Scientist: A proline in a loop of the target meets several binder side chains at once. What surrounds it?

Colleague: Strand residues lie on one side and a helical surface with two phenylalanines on the other. The target is an ABM domain-containing protein from Bdelloidea, and the binder is a nanobody. Every structure and binding effect here comes from computation, with nothing measured.

Scientist: The target sequence is: MSSSTVVVVAHVYCRADQMENILSVLRTLTAATRTEPGCIKYDLHQDLSDEKHLTFIEEWENEEALKLHFRTEHFKHGNEQIQAASAKPVEIFKYKKLL

The starting nanobody, numbered sequentially rather than by an antibody scheme, is: QVQLVESGGGLVQAGGSLRLSCTASGRTSSIFLNAWFRQAPGKEREFLATVNWDVGLTYYMDSVKGRFTISRDKGKNTVYLQMDSLKPEDTAVYYCTASSRLRPGYLYWGQGTQVTVSS

The predicted pose of the binder on its target:
């Protein structure tokens, strides 16, 4: 019997004048995050109805792996830059993968 | 419905301190208190500080970094803004916000609490 992974859906709402900057930041963050041992999936998506709405769909081995991710220097630095470029607070939602 | 209620505003001398509180009530099971904003007369609403409800990570805009501290108490369903070294420029109505996983991108807003900093 194996434990369920943790799925994260994170929404970023970019200011109009910051799209190029935020995508550069997110590219760097994604590359570093994918090297973390507990990272199974870390994919950035753009809302087809709102190009300034970006969404990460992530999968982590367990909640400890996600906690370690939040303590990495690349996450802390990336989060500061992302929040500075955002029109509203970043939203992070966690789920247990069932199927 | 969800209601966010701020408290702790008032009149204070420059250099002084205030602590704002924001408590969520109603249907709060999917609600995550997350930020403070302010709006001074004649100005646009300004984002100040945010905290991630689950993880506790914080972010501060440069205008308040080092003077303001955001925190939360999950047991009381409350977020706080400790404001130190207040300046007349901090005079504004202060609002807390929350997000919901059921309505991504939609912010719930409190009614606001007035902070007035006199020189």
């Amino acid at each position: 019997m194996s434990s369920s992974t943790v799925v994260v859906v994170a929404h970023v709402y970019c200011r109009a004048d910051q799209m190029e900057n935020i995508l550069s930041v997110l590219r760097t963050l994604t590359a570093a995050t994918r090297t973390e041992p507990g990272c199974i999936k870390y994919d950035l998506h753009q809302d087809l109805s709102d190009e300034k709405h970006l969404t990460f769909i992530e999968e982590w081995e367990n909640e400890e792996a996600l906690k370690l991710h939040f303590r990495t220097e690349h996450f802390k630095h990336g989060n500061e830059q992302i929040q500075a470029a955002s029109a509203k607070p970043v939203e992070i939602f966690k789920y247990k993968k069932l199927l | 419905q969800v209601q966010l209620v701020e408290s702790g505003g008032g009149l204070v001398q420059a250099g002084g301190s205030l602590r704002l509180s924001c408590t969520a009530s109603g249907r709060t099971s999917s609600i995550f208190l997350n930020a403070w904003f302010r709006q001074a007369p004649g100005k646009e609403r300004e984002f100040l500080a945010t905290v991630n409800w689950d993880v506790g990570l914080t972010y501060y805009m440069d205008s308040v970094k080092g003077r303001f501290t955001i925190s939360r108490d999950k047991g009381k369903n409350t977020v706080y803004l400790q404001m130190d070294s207040l300046k007349p420029e901090d005079t504004a109505v202060y609002y807390c916000t929350a997000s919901s996983r059921l309505r991504p991108g939609y912010l719930y807003w409190g009614q606001g609490t007035q902070v007035t900093v006199s020189s």

That makes the proline the target's P89. What happens when the nanobody takes L57F/G105S/L107K?

Colleague: L57, in CDR2, rests on the target's F70 and F75. In CDR3, the G105 backbone hydrogen-bonds to the target's Y13, K88 and E91, while L107 lies against its K88 and P89. The combination is expected to hurt badly, and no reliable pose emerges. Serine may crowd the backbone bonds, or lysine may repel K88, but these swaps can't be judged separately here.

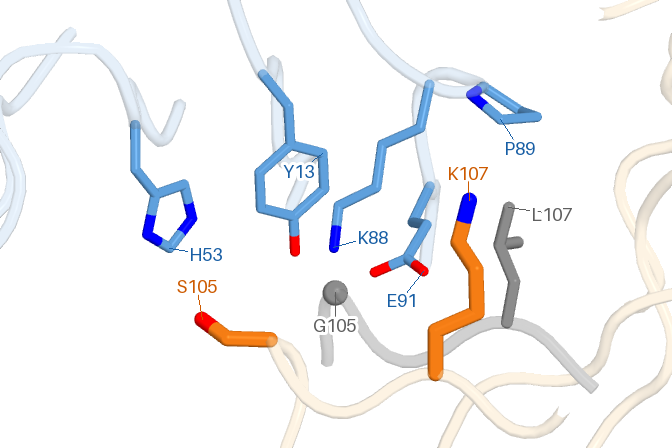
G105S and L107K near the target's Y13, K88, P89 and E91, with old side chains gray, new ones orange and target residues blue. Here and below, any dashes link polar atoms that lie close in one sampled model; the description keeps to bonds found in a majority of the models.

Scientist: What about P104E?

Colleague: P104, in CDR3, touches the target's H11. This mutant is expected to be a far weaker binder, with no dependable placement on the target. Proline may hold the loop in shape for G105, and glutamate would also bring a negative charge near the target's E91.

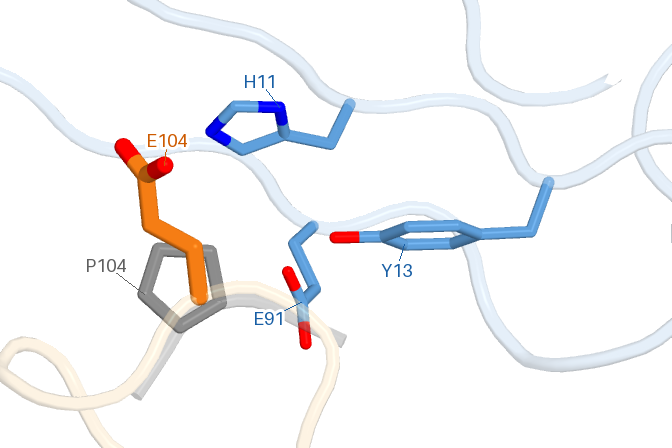
P104E laid onto the earlier design's pose, beside the target's H11, Y13 and E91.

Scientist: And L57F alone?

Colleague: The leucine sits against the target's F70 and F75. The swap is predicted to be beneficial, giving a new best design so far. Phenylalanine keeps both partners, and its ring probably covers this oily patch more fully. That points to the CDR3 swaps as the trouble in the first mutant.

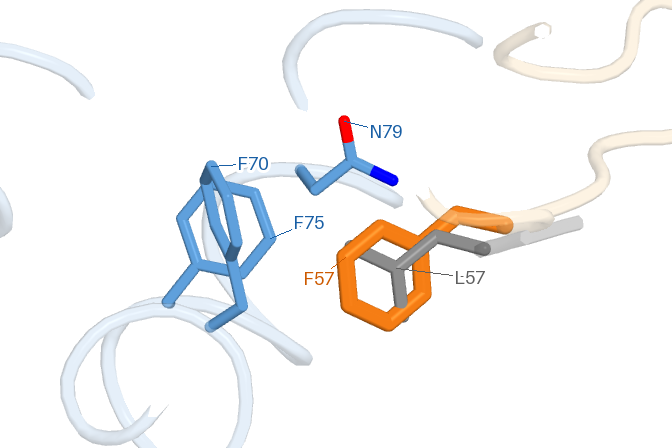
L57F beside the target's F70, F75 and N79.

Scientist: From there, what does F57I do?

Colleague: It replaces the ring lying on the target's F70 and F75, and is predicted to be neutral. Isoleucine reaches both, so aromaticity seems unnecessary. The binder's D54 gains contact with the target's K94, while its F37 and F47 lose P89 and its L107 loses K88. F57 stays.

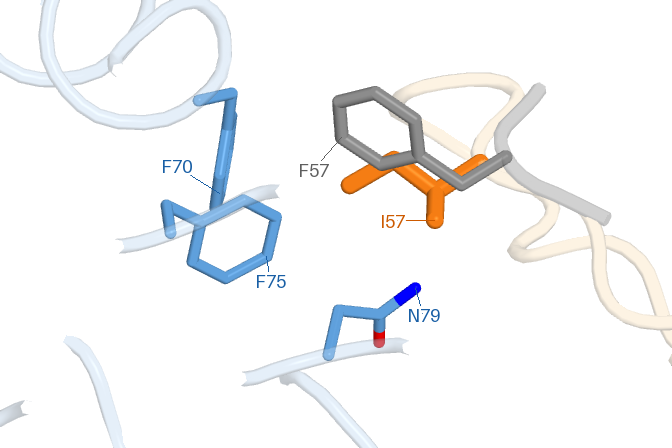
F57I beside the target's F70, F75 and N79.

Scientist: How does F32I/G105Y/L107W fare?

Colleague: F32, in CDR1, leans on the target's F93, G105 makes its backbone bonds, and L107 covers the target's K88 and P89. Together the swaps are expected to hurt greatly, leaving no convincing pose. Two large rings may overfill the space around CDR3, though losing the ring at 32 could also matter.

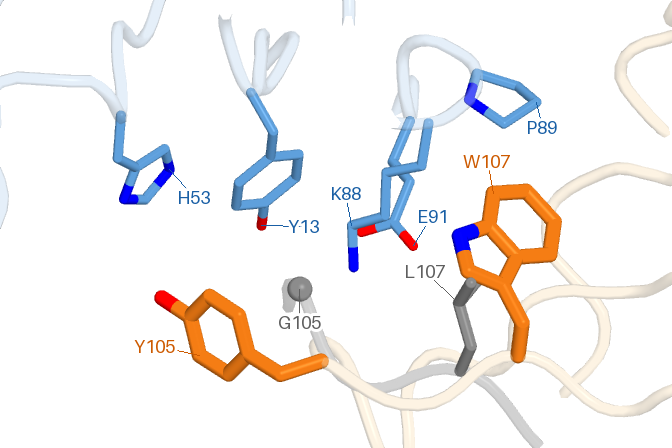
G105Y and L107W near the target's Y13, K88, P89 and E91.

Scientist: What about F32Y?

Colleague: F32 meets the target's F93 ring. Adding a hydroxyl is predicted to be neutral, and the swap isn't kept. Tyrosine holds the same contact, so the ring presumably does the work.

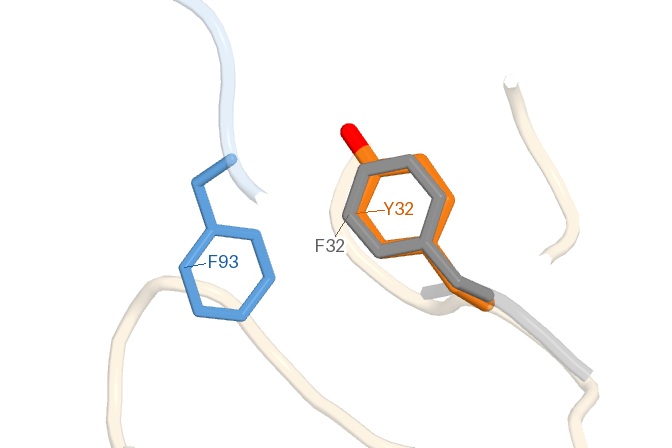
F32Y beside the target's F93.

Scientist: And G56D/F57I/R103E?

Colleague: Neither G56 in CDR2 nor R103 in CDR3 has a steady partner, while F57 lies on the target's F70 and F75. This mutant is expected to be a much stronger binder and becomes the best design so far. I57 keeps both phenylalanines, and D56 and E103 make no lasting contact. Elsewhere, the binder's F32, L33 and F47 gain the target's E91, P89 and Q83, respectively. Its N34 loses P89, and its S99 loses E91, hydrogen bond included.

Scientist: Which swap is responsible?

Colleague: The contacts don't say. F57I alone is predicted to be neutral, which suggests that the added negative charge or altered loop shapes contribute. All three carry forward.

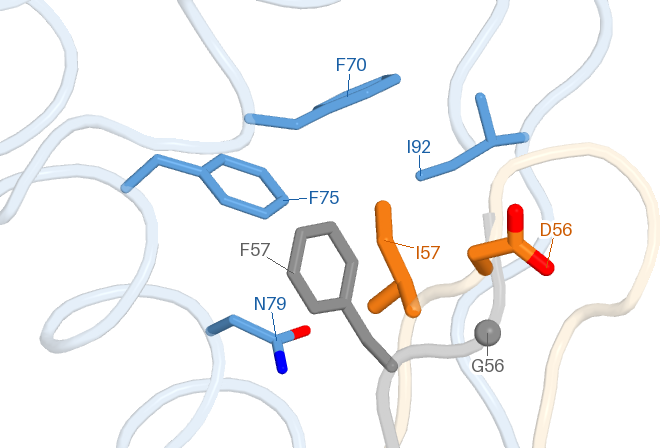
F57I and G56D near the target's F70, F75, N79 and I92.

Scientist: What does L33I/Y59H/Y106L do to that design?

Colleague: L33, in CDR1, touches the target's P89. Y59, in CDR2, spans its helical E80, Q83 and A84, and Y106, in CDR3, grazes its E91. The set is predicted to be strongly deleterious. The pose shifts, I33 and L106 have no steady partners, and H59 misses A84. The binder's F32, F37 and F47 each lose a contact too. A smaller ring may cover the helix poorly, but the blame could be shared.

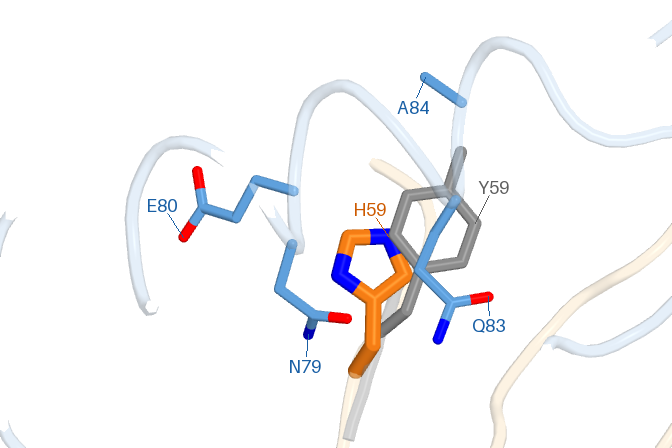
Y59H beside the target's N79, E80, Q83 and A84.

Scientist: What about F32W/T50N/P104V?

Colleague: In the best design so far, F32 touches the target's E91 and F93, T50 in CDR2 touches P89, and P104 now meets F93. Expect a far weaker binder from this prediction. The nanobody shifts: W32 keeps only F93, N50 hydrogen-bonds to the target's Q83, and V104 meets its Y13, K88, P89 and E91. The binder's Y106 gains P89, but its L33 and A35 lose that proline and its F37 loses K88. The new contacts apparently can't replace the original fit.

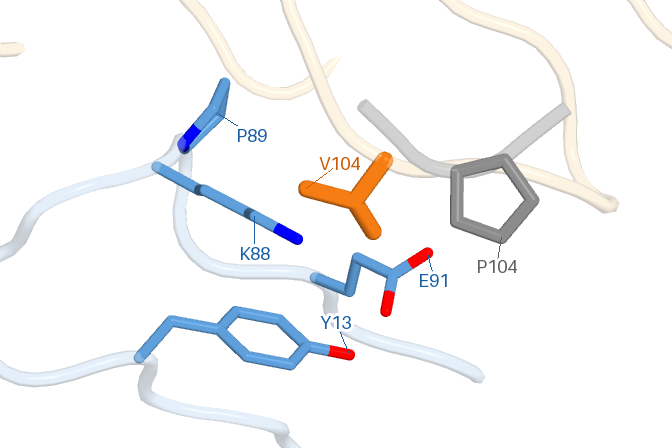
P104V near the target's Y13, K88, P89 and E91, with the old binder laid onto the new pose.

Scientist: And I57V/R101W/Y106R?

Colleague: I57 sits on the target's F70 and F75, while CDR3's R101 and Y106 only brush its F93 and E91, respectively. These swaps are expected to hurt severely, and the binder finds no settled pose. Valine may be too short for the patch, or the other two may reshape CDR3.

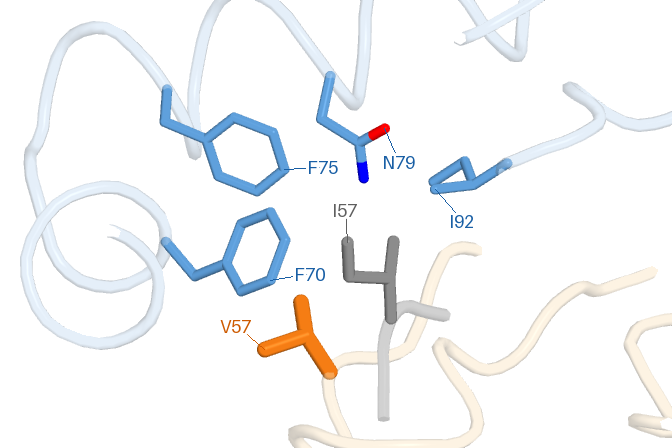
I57V near the target's F70, F75, N79 and I92.

Scientist: How does G105R fare?

Colleague: The glycine backbone bonds to the target's Y13, K88 and E91. Arginine is predicted to be highly deleterious. It forms a salt bridge with the target's D47 and rests against Y13, but only the K88 backbone bond survives. The binder's N52 gains a bond to the target's I92 backbone, while its A35 loses P89 and its F37 and F47 lose K88. Having no side chain probably lets glycine bring the loop close enough for all three bonds.

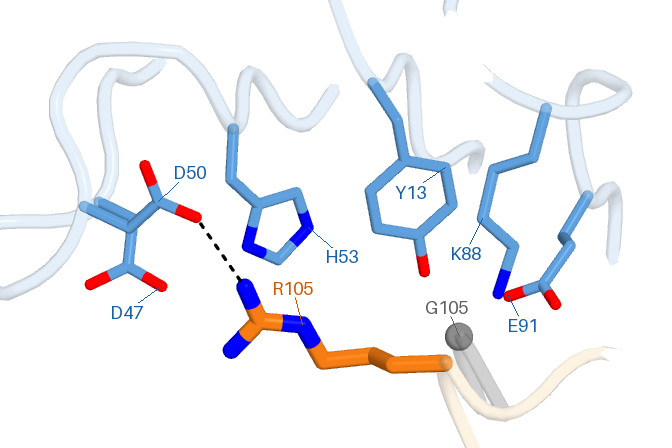
G105R among the target's Y13, D47, D50, H53, K88 and E91.

Scientist: What about T58R?

Colleague: T58, in CDR2, hydrogen-bonds through its backbone to the target's N79. The swap is expected to make little difference, so threonine stays. Arginine keeps that bond, as suits a contact needing no particular side chain, though the binder's V55 loses the target's I92.

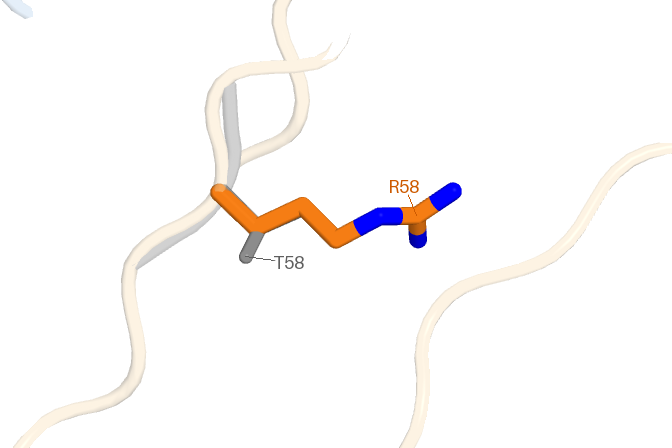
T58R, with no target residue close enough to be drawn.

Scientist: And I57L?

Colleague: The isoleucine lies against the target's F70 and F75. Returning to leucine is expected to hurt. Both contacts remain, but the binder's A35 loses the target's P89. The two side chains are the same size, so shape is the likely issue: leucine seems to fit less well than either isoleucine or phenylalanine.

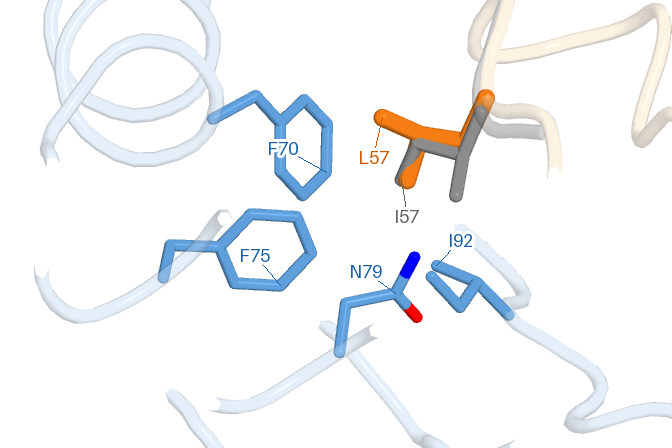
I57L near the target's F70, F75, N79 and I92.

Scientist: What does F32Y do in this newer background?

Colleague: Here F32 touches the target's E91 as well as F93. The swap is again predicted to be neutral, and F32 remains. Tyrosine keeps F93 and gives up E91, suggesting that the contact between rings matters more.

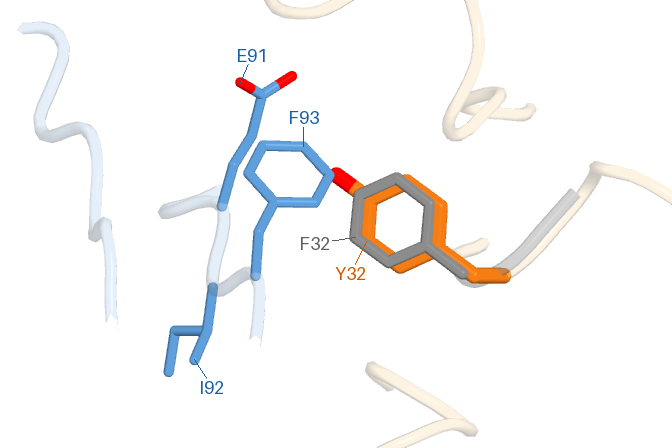
F32Y beside the target's E91, I92 and F93.

Scientist: How about F32K/P104R/Y106W?

Colleague: F32 and P104 share the target's F93, and F32 and, faintly, Y106 touch its E91. The mutant is expected to be a much weaker binder. K32 keeps only F93, and W106 has no steady partner. R104 reaches the target's H11 and H53, hydrogen-bonding to the latter, and the binder's M61 gains A84. However, its A35 loses the target's P89, and its F37 and F47 lose K88. That loosened grip may be the cost, whichever swap causes it.

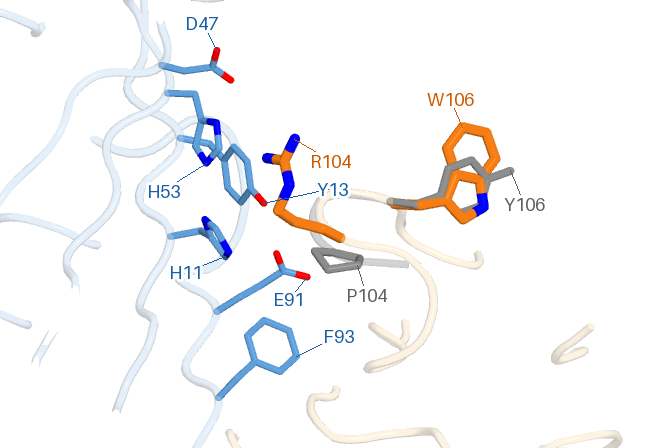
P104R and Y106W near the target's H11, Y13, D47, H53, E91 and F93.

Scientist: And T50E/V55I/Y59I?

Colleague: All are in CDR2. T50 touches the target's P89, V55 nestles among its F70, I92 and K94, and Y59 covers its E80, Q83 and A84. The trio is predicted to be very deleterious, with no trustworthy pose. A charge against the proline, crowding at 55 and the missing tyrosine ring are all plausible causes.

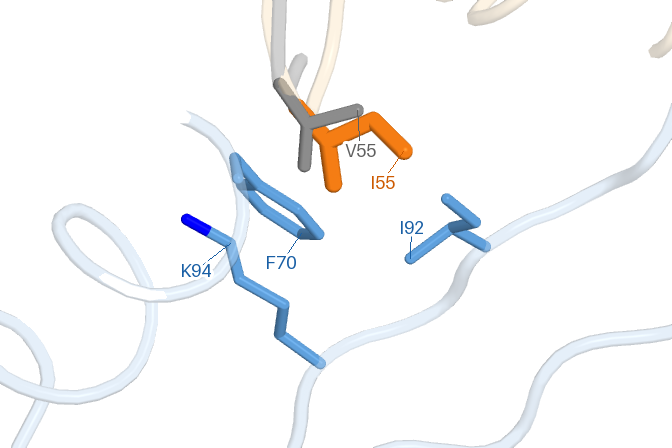
V55I laid onto the earlier design's pose, near the target's F70, I92 and K94.

Scientist: What about I57N?

Colleague: I57 offers a hydrocarbon surface to the target's F70 and F75. Asparagine is expected to hurt a great deal, and no credible pose remains. Its amide would probably have to shed water without finding hydrogen-bond partners on those rings.

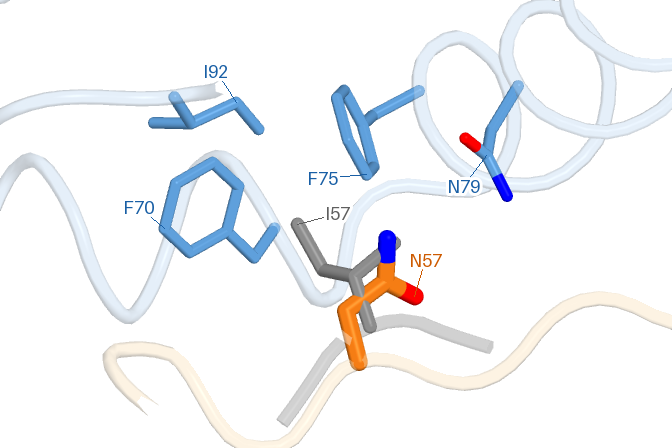
I57N laid onto the earlier design's pose, near the target's F70, F75, N79 and I92.

Scientist: How does A35L fare?

Colleague: A35, in CDR1, puts its methyl group against the target's P89. The mutant is expected to be a far weaker binder and has no reliable pose. With several binder side chains already around that proline, there is probably no room for leucine.

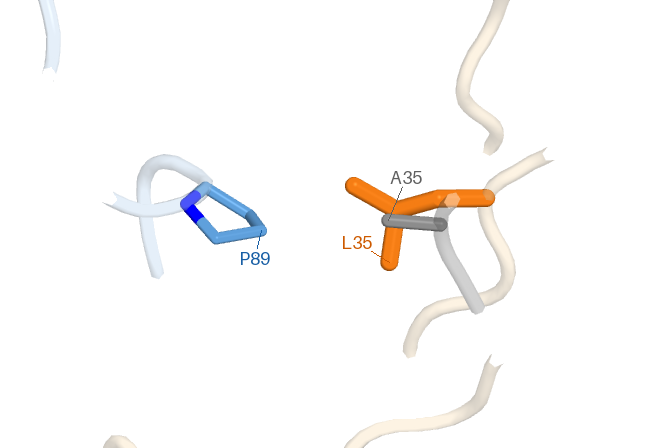
A35L beside the target's P89.

Scientist: And L107V?

Colleague: L107 covers the target's K88 and P89. Shortening it is predicted to be strongly deleterious. Valine reaches only K88, the binder's framework F37 loses K88, and its F47 loses both. Its N52 gains a bond to the target's I92 backbone, apparently too little compensation. Leucine's reach seems to hold this cluster together.

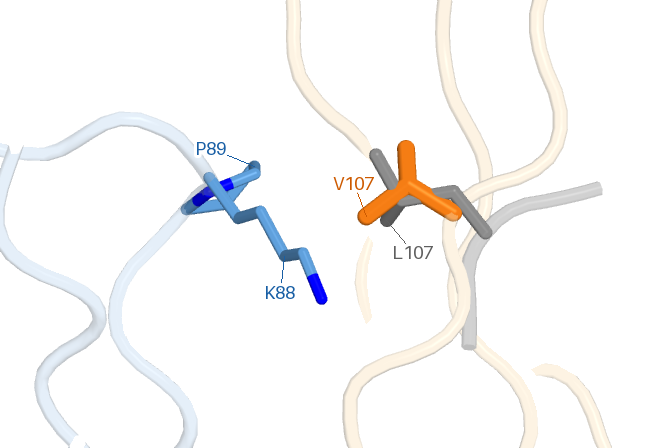
L107V beside the target's K88 and P89.

Scientist: Which design comes out best overall?

Colleague: The one differing from the start by G56D/L57I/R103E. It is expected to be a much stronger binder than the starting nanobody, and its interface is modelled with confidence. Its sequence is: QVQLVESGGGLVQAGGSLRLSCTASGRTSSIFLNAWFRQAPGKEREFLATVNWDVDITYYMDSVKGRFTISRDKGKNTVYLQMDSLKPEDTAVYYCTASSRLEPGYLYWGQGTQVTVSS

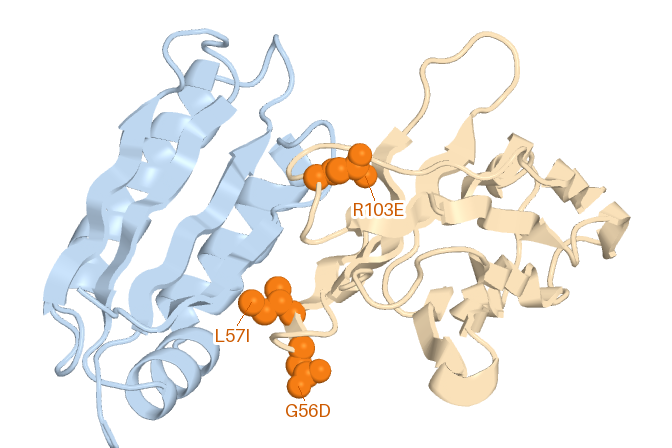
The whole final complex, with the target pale blue, the binder pale orange and side chains that differ from the start as orange spheres.

Scientist: So what does this target want from a binder?

Colleague: The predictions favor a snug, mostly nonpolar enclosure of the target's K88 and P89, built from the binder's L33, A35, F37, F47, T50 and L107. Position 35 should stay small, and 107 needs leucine's reach. In CDR3 they favor proline at 104 and glycine at 105, whose backbone bonds to the target's Y13, K88 and E91.

The target's F70 and F75 are best met by isoleucine or phenylalanine at binder position 57, and its F93 accepts phenylalanine or tyrosine at 32. The favored design also lays Y59 along the target's helix, tucks V55 against its F70, I92 and K94, and forms a salt bridge from framework K65 to its E80, though no single swap tests these. Position 58 tolerates arginine, and the acidic pair at 56 and 103 is favored only as part of a combination.

The predictions argue against a polar side chain at 57, bulk at 35 or 105, and trading the grip on the target's K88 and P89 for a new hydrogen bond or salt bridge elsewhere.